Q: The target is a lysozyme inhibitor LprI family protein from Polymorphobacter.

Target sequence: MLLLALTVFSTLGTRPPVTVPRCQTAATTVAFDQCLGRERDTSLRTLERYRLAARARIARENPENGRLLGDFDAAQTAWVAYEKAECGAVYTLWQSGTIRGAMSLRCELRLTQLRTHQLWSTWLVDENGPAPQLPEPVVEAGS

Starting minibinder: MSEEEEAFLKRLFLRALAIYLQRYGPTSDKKEVEKKLLKIYEKLFRKNISKSGLEISEEEAVKFFRKKVKGDDQ

This is the structural model for those sequences.
Amino acid sequence: MLLLALTVFSTLGTRPPVTVPRCQTAATTVAFDQCLGRERDTSLRTLERYRLAARARIARENPENGRLLGDFDAAQTAWVAYEKAECGAVYTLWQSGTIRGAMSLRCELRLTQLRTHQLWSTWLVDENGPAPQLPEPVVEAGS
Amino acid sequence: MSEEEEAFLKRLFLRALAIYLQRYGPTSDKKEVEKKLLKIYEKLFRKNISKSGLEISEEEAVKFFRKKVKGDDQ
Repeated sequence: MLLLALTVFSTLGTRPPVTVPRCQTAATTVAFDQCLGRERDTSLRTLERYRLAARARIARENPENGRLLGDFDAAQTAWVAYEKAECGAVYTLWQSGTIRGAMSLRCELRLTQLRTHQLWSTWLVDENGPAPQLPEPVVEAGS
Repeated sequence: MSEEEEAFLKRLFLRALAIYLQRYGPTSDKKEVEKKLLKIYEKLFRKNISKSGLEISEEEAVKFFRKKVKGDDQ
């Protein structure tokens, strides 16, 4: 009866299958960009959830190290500024094209997902502990 | 071009863009983006044009694509 246990672990540990292309049913550029904007807004809410969880854990586990919380908060402020500048540059790259909004929104979505994953991997994963409080966040495949 | 024909091509363009964004990561090489996006768009056009009931040549479809990608023909 060992085969059933291996099957369960394999499916839990594998990357999810390729998802249906985002927003492929949109009939107008406005609708396409609105759909990407909703996905971006959802990813920002997810980032905030992971940020707050990381911050709470830092405060709980390092109660006498107020500099650590300050540095954690400063890193997030710097990241927000970085994201704005980087995705603004992408928008400028496509300055006259109808795809500039989509390209900029994809930039925001991917940077947000990567930031969320970085927060999770750094602050919310225990190498030898129980399953993390929050699951490994999704990072969209670019291939 | 009729309103119906424009809507058909716009839908194919946006679907191609959705496929492109899932398939390829970020790059600053605008010519490569346009080349790959065009390839996807042309494949979708050939697959869907006969069932559409519309009479749009591939040349007209590519002209529409180039206007959408450039965004500015002034």

A: All structures and outcomes here are computed predictions, which no measurement has verified.

Q: The first mutant changes binder Tyr24 to Phe and Lys30 to Glu. How does it compare with the start?

A: It is predicted to bind worse. Loop position 24 keeps its backbone hydrogen bond to target Arg106. In helix 2, Glu30 still lies against target Leu93 and Trp94 but lacks lysine's hydrogen bond to the Leu93 backbone. That may be the cost, though neither edit is isolated.

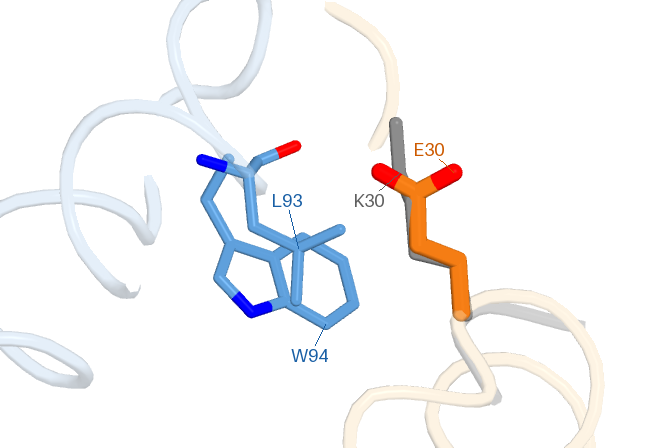
Lys30 to Glu beside Leu93 and Trp94, with the old side chain gray, the new one orange and target residues blue. In every panel, a dashed line is a polar contact in that particular model; some don't hold up in repeat predictions, and the text doesn't count them.

Q: Does Val33 to Trp, in binder helix 2, compromise recognition?

A: Yes, severely, in the prediction. Valine rests on target Trp94. Tryptophan also reaches Ile99 and Met103, but binder Leu14, Tyr20 and Pro26 lose contacts, suggesting that its bulk displaces the binder.

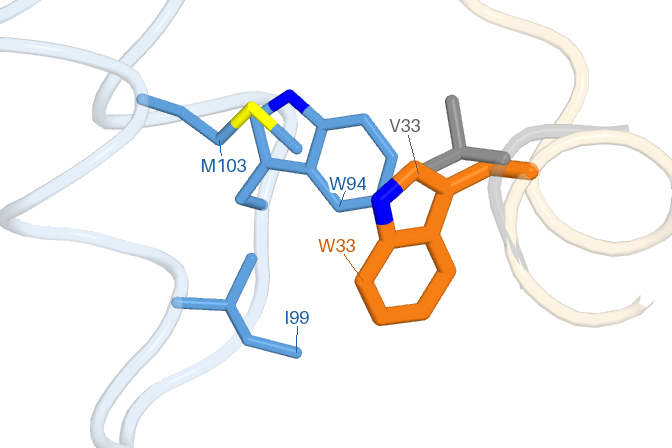
Val33 to Trp with target Trp94, Ile99 and Met103.

Q: Any penalty from binder Tyr20 to Arg with Glu34 to Asp?

A: A large one is predicted, with no reliable docking. Tyr20, in helix 1, lay against target Met103, while Glu34 only grazed Trp94. Putting a charge beside hydrophobic methionine is a plausible cause.

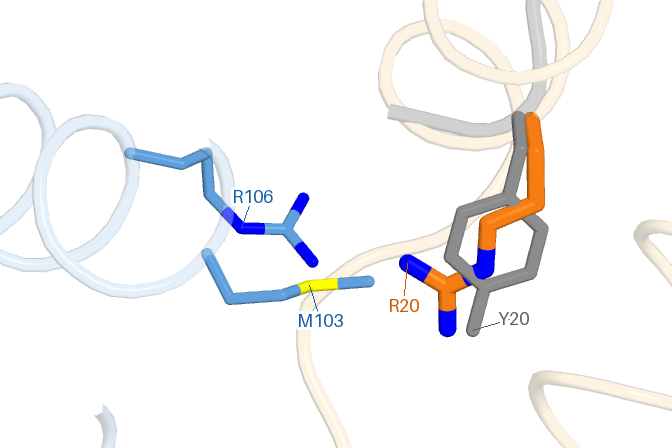
Tyr20 to Arg, overlaid on the earlier pose, near target Met103 and Arg106.

Q: How does the binder fare with Arg15 to Gln and Lys70 to His?

A: Predicted binding is comparable, so neither edit is kept. Position 15 only brushes target Gln24 either way. His70, in helix 3, adds a backbone hydrogen bond to target Ser96 without evident benefit.

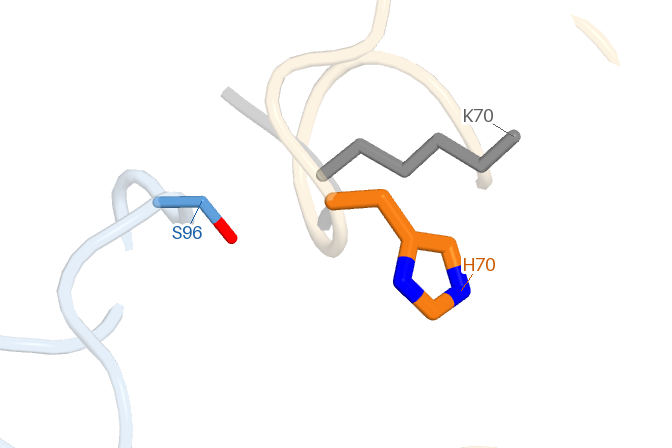
Lys70 to His beside target Ser96.

Q: Does recognition suffer with binder Tyr20 to Ile and Tyr24 to His?

A: Yes, it is predicted to fall sharply. His24 retains the backbone bond to target Arg106, but Ile20 loses tyrosine's contact with Met103. Hydrophobicity without tyrosine's reach may be insufficient, although histidine could share the blame.

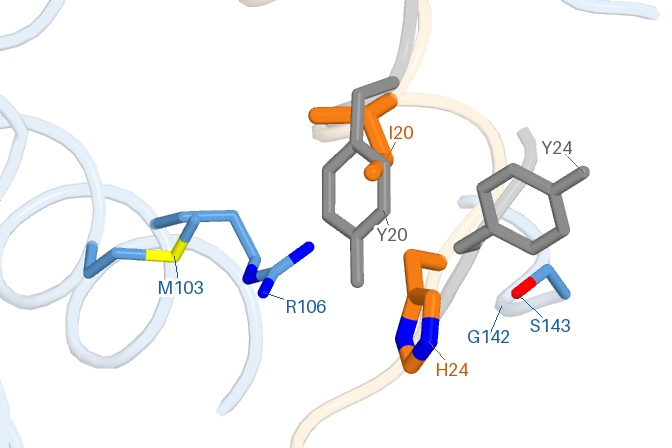
Tyr24 to His and Tyr20 to Ile, with target Met103, Arg106, Gly142 and Ser143.

Q: Is there a cost to Lys68 to Gln, in binder helix 3?

A: None; it is a predicted bonus, and this becomes the best design so far. Both residues hydrogen-bond to target Thr98 through the backbone, so local contacts don't explain the gain. Elsewhere, binder Lys10 gains a hydrogen bond to target Thr29.

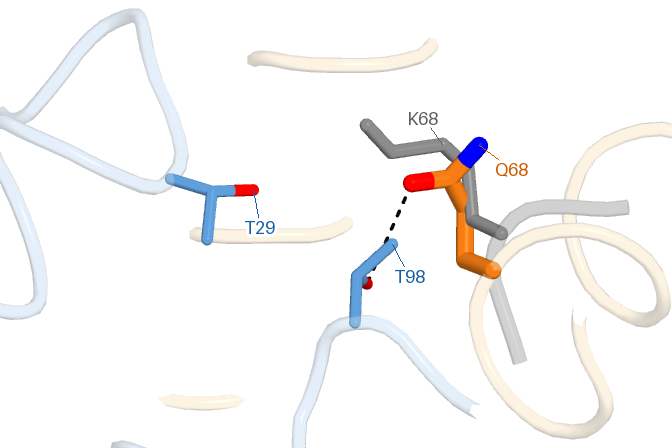
Lys68 to Gln, with target Thr29 and Thr98.

Q: With Gln68 carried forward, how do binder Lys10 to Glu and Gln22 to Glu compare?

A: Modelled binding is about the same, and neither is kept. Glu10 still bonds to target Thr29, adding its backbone and contact with Thr28. Glu22 stays against target Pro21 but loses the bond to the Thr19 backbone. These helix 1 changes may offset each other.

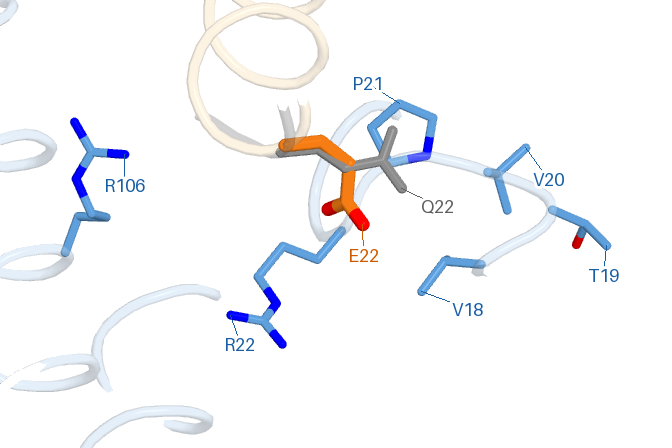
Gln22 to Glu near target Thr19, Pro21 and Arg22.

Q: Do binder Leu21 to Ile and Val69 to Pro compromise recognition?

A: Yes, heavily: the model finds no convincing complex. Leu21, in helix 1, nestled against target Phe32, Met103 and Arg106, whereas Val69 skimmed Trp94 and Gly97. Isoleucine's branching near the backbone may fit poorly, or proline may distort helix 3.

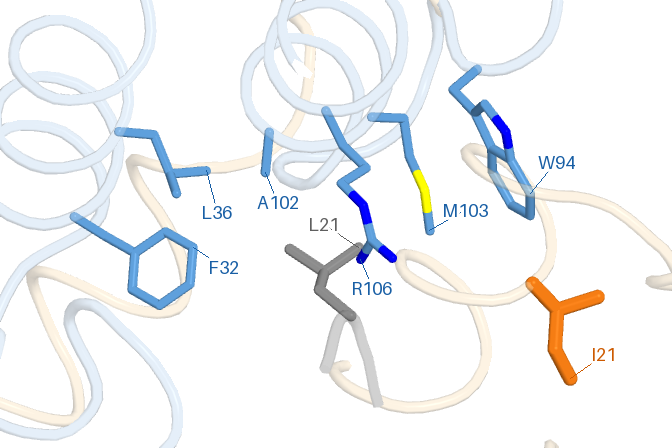
Leu21 to Ile, overlaid on the earlier pose, near target Phe32, Met103 and Arg106.

Q: Any penalty from Ala18 to Thr, in binder helix 1?

A: Yes, a large predicted penalty. Alanine fits against target Gln24 and Phe32. Threonine loses Phe32, and binder Leu14 and Ile19 lose contacts too. The space seems too tight for a larger, branched side chain.

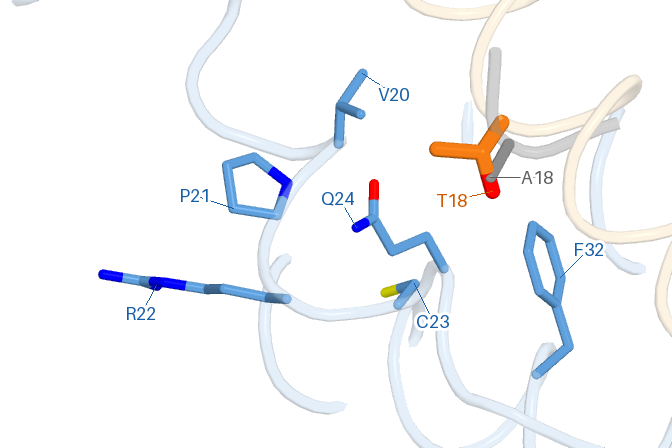
Ala18 to Thr near target Gln24 and Phe32.

Q: How does Leu14 to Thr, a turn earlier in that helix, compare?

A: It is predicted to bind far worse than the best design so far. Leucine covers target Ala27, Thr28, Thr29 and Phe32. Threonine stays in this patch and bonds to the Thr29 backbone, but binder Lys10 loses its bond to Thr29. A new hydrogen bond apparently cannot replace leucine's shape and hydrophobic surface.

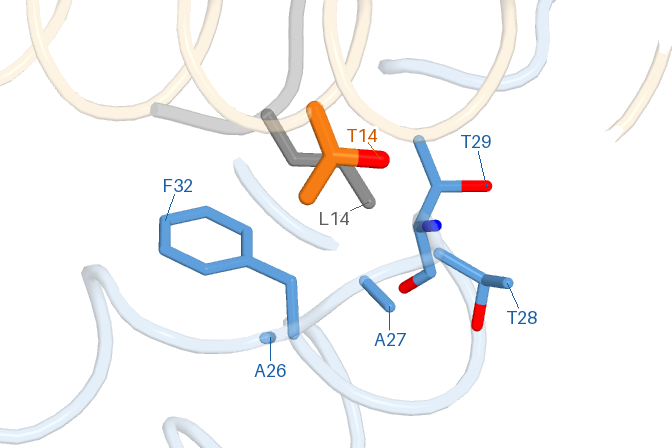
Leu14 to Thr among target Ala26, Ala27, Thr28, Thr29 and Phe32.

Q: Is recognition harmed by binder Tyr20 to Lys with Arg23 to Lys?

A: Yes, greatly, by prediction. Lys20 makes no lasting target contact, giving up Met103, and binder Tyr24 loses its bond to Arg106. Position 23 just brushes target Gly142 and Ser143 either way, making the missing tyrosine the likelier cause.

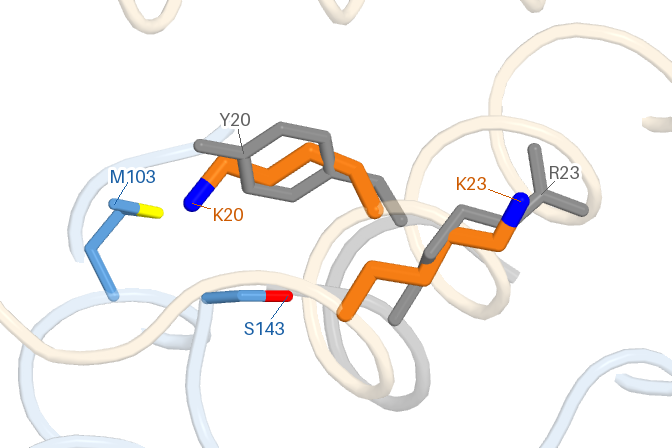
Arg23 to Lys and Tyr20 to Lys, with target Met103 and Ser143.

Q: Any cost to binder Leu14 to Ile with Gln68 to Met?

A: A steep one is expected. Ile14 keeps leucine's partners and adds target Ala26, yet binder Lys10, Arg11 and Ile19 lose contacts. Met68 loses the backbone-to-backbone bond with target Thr98. Either could matter; isoleucine, like threonine, branches near the backbone and may seat helix 1 differently.

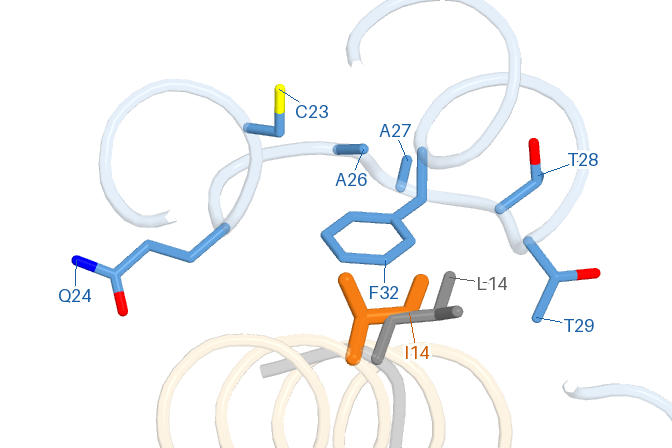
Leu14 to Ile near target Ala26, Ala27, Thr28, Thr29 and Phe32.

Q: Where do binder Tyr20 to Ala and Arg23 to Glu leave it?

A: Predicted binding is worse than in the best design so far. Neither new residue holds a target contact, so the packing on Met103 goes again. Helix 3 gains contacts with target Ile99 and Trp94, which may soften the loss.

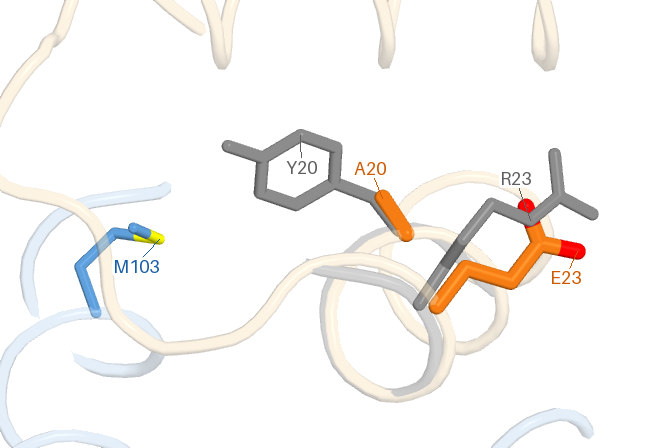
Arg23 to Glu and Tyr20 to Ala, with target Met103.

Q: Does combining binder Ala18 to Thr with Tyr24 to Phe compromise recognition?

A: Yes, the predicted loss is large. Thr18 bonds to the backbone of target Gln24 but again leaves Phe32, while Phe24 keeps the backbone bond to Arg106. Threonine alone already does comparable damage.

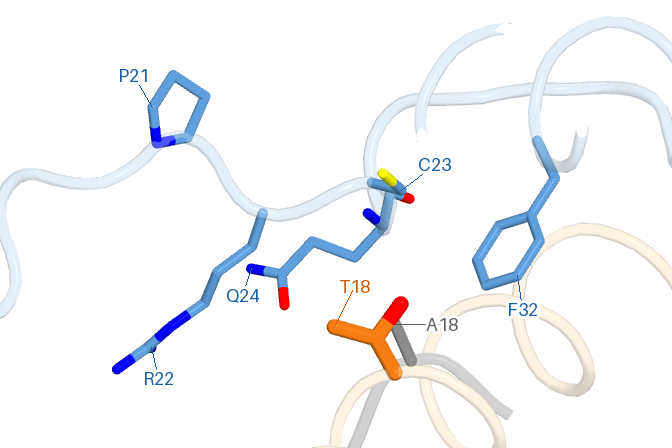
Ala18 to Thr beside target Pro21, Gln24 and Phe32.

Q: Any penalty from binder Lys30 to Phe?

A: Yes, a heavy predicted one, with no dependable binding position. Lysine lays its chain along target Leu93 and Trp94 and donates a hydrogen bond to the Leu93 backbone. Neither phenylalanine nor the earlier glutamate has a donor side chain, which may explain both outcomes.

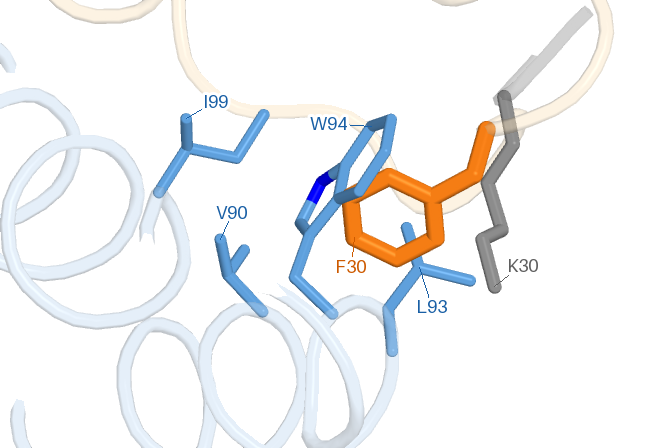
Lys30 to Phe, overlaid on the earlier pose, near target Leu93 and Trp94.

Q: How does the binder compare after Leu21 to Phe and Gly25 to Pro?

A: It is predicted to bind better and becomes the best design so far. Phe21 keeps leucine's contacts and extends to target Leu36 and Ala102, apparently filling the hydrophobic pocket more completely. Pro25 brushes target Arg106, as glycine did, plus Ala141 and Gly142, and may stiffen the binder's loop. Neither can be credited alone.

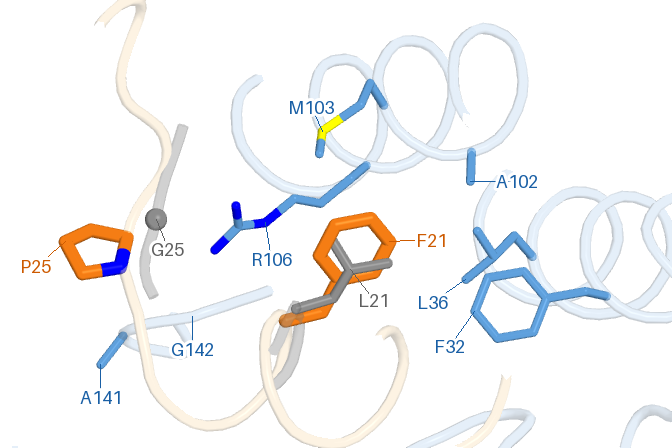
Leu21 to Phe and Gly25 to Pro, with target Phe32, Leu36, Ala102, Met103, Arg106, Ala141 and Gly142.

Q: From there, do binder Ala18 to Gly and Phe21 to Val compromise recognition?

A: Yes, predicted recognition drops steeply. Gly18 hardly reaches target Phe32, and Val21 keeps only Arg106, abandoning the hydrophobic pocket. Both probably leave gaps, and glycine may also weaken the helix.

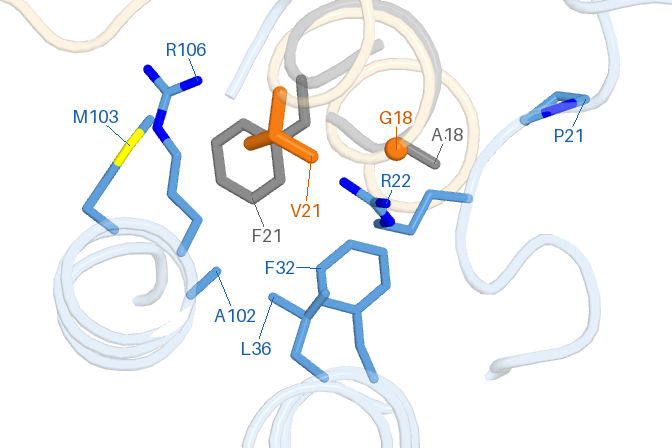
Phe21 to Val and Ala18 to Gly, near target Phe32, Leu36, Ala102, Met103 and Arg106.

Q: Which design is best overall?

A: The one carrying Lys68 to Gln, Leu21 to Phe and Gly25 to Pro. It has a confidently modelled interface and is predicted to bind far better than the start.

Final sequence: MSEEEEAFLKRLFLRALAIYFQRYPPTSDKKEVEKKLLKIYEKLFRKNISKSGLEISEEEAVKFFRKQVKGDDQ

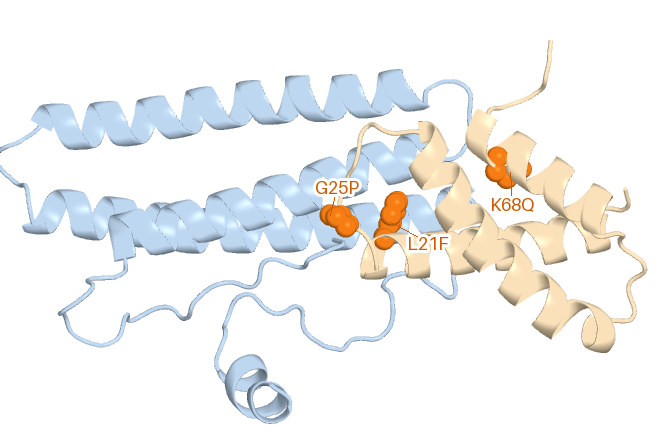
The final complex, with the target pale blue, the binder pale orange and changed side chains as orange spheres.

Q: What does this target want from a binder?

A: The predictions favor a closely fitted hydrophobic helix against target Phe32: leucine at binder position 14, Leu17 alongside, alanine at 18, and phenylalanine at 21 reaching toward target Leu36, Ala102 and Met103, with Pro25 in the following loop. Around target Leu93 and Trp94, they favor hydrogen-bonding Lys30 and compact Val33. Binder Gln68 suits the stretch that bonds to target Thr98.

Tyr20 seems worth keeping, although its replacements all come with other edits and its Met103 contact is absent from the final model. Binder positions 10, 15, 22 and 70 appear more tolerant. The predictions disfavor threonine at 14 or 18, bulky rings at 30 or 33 and, less certainly, isoleucine or valine at 21. Extra contacts seem to help little when they unseat the neighbors.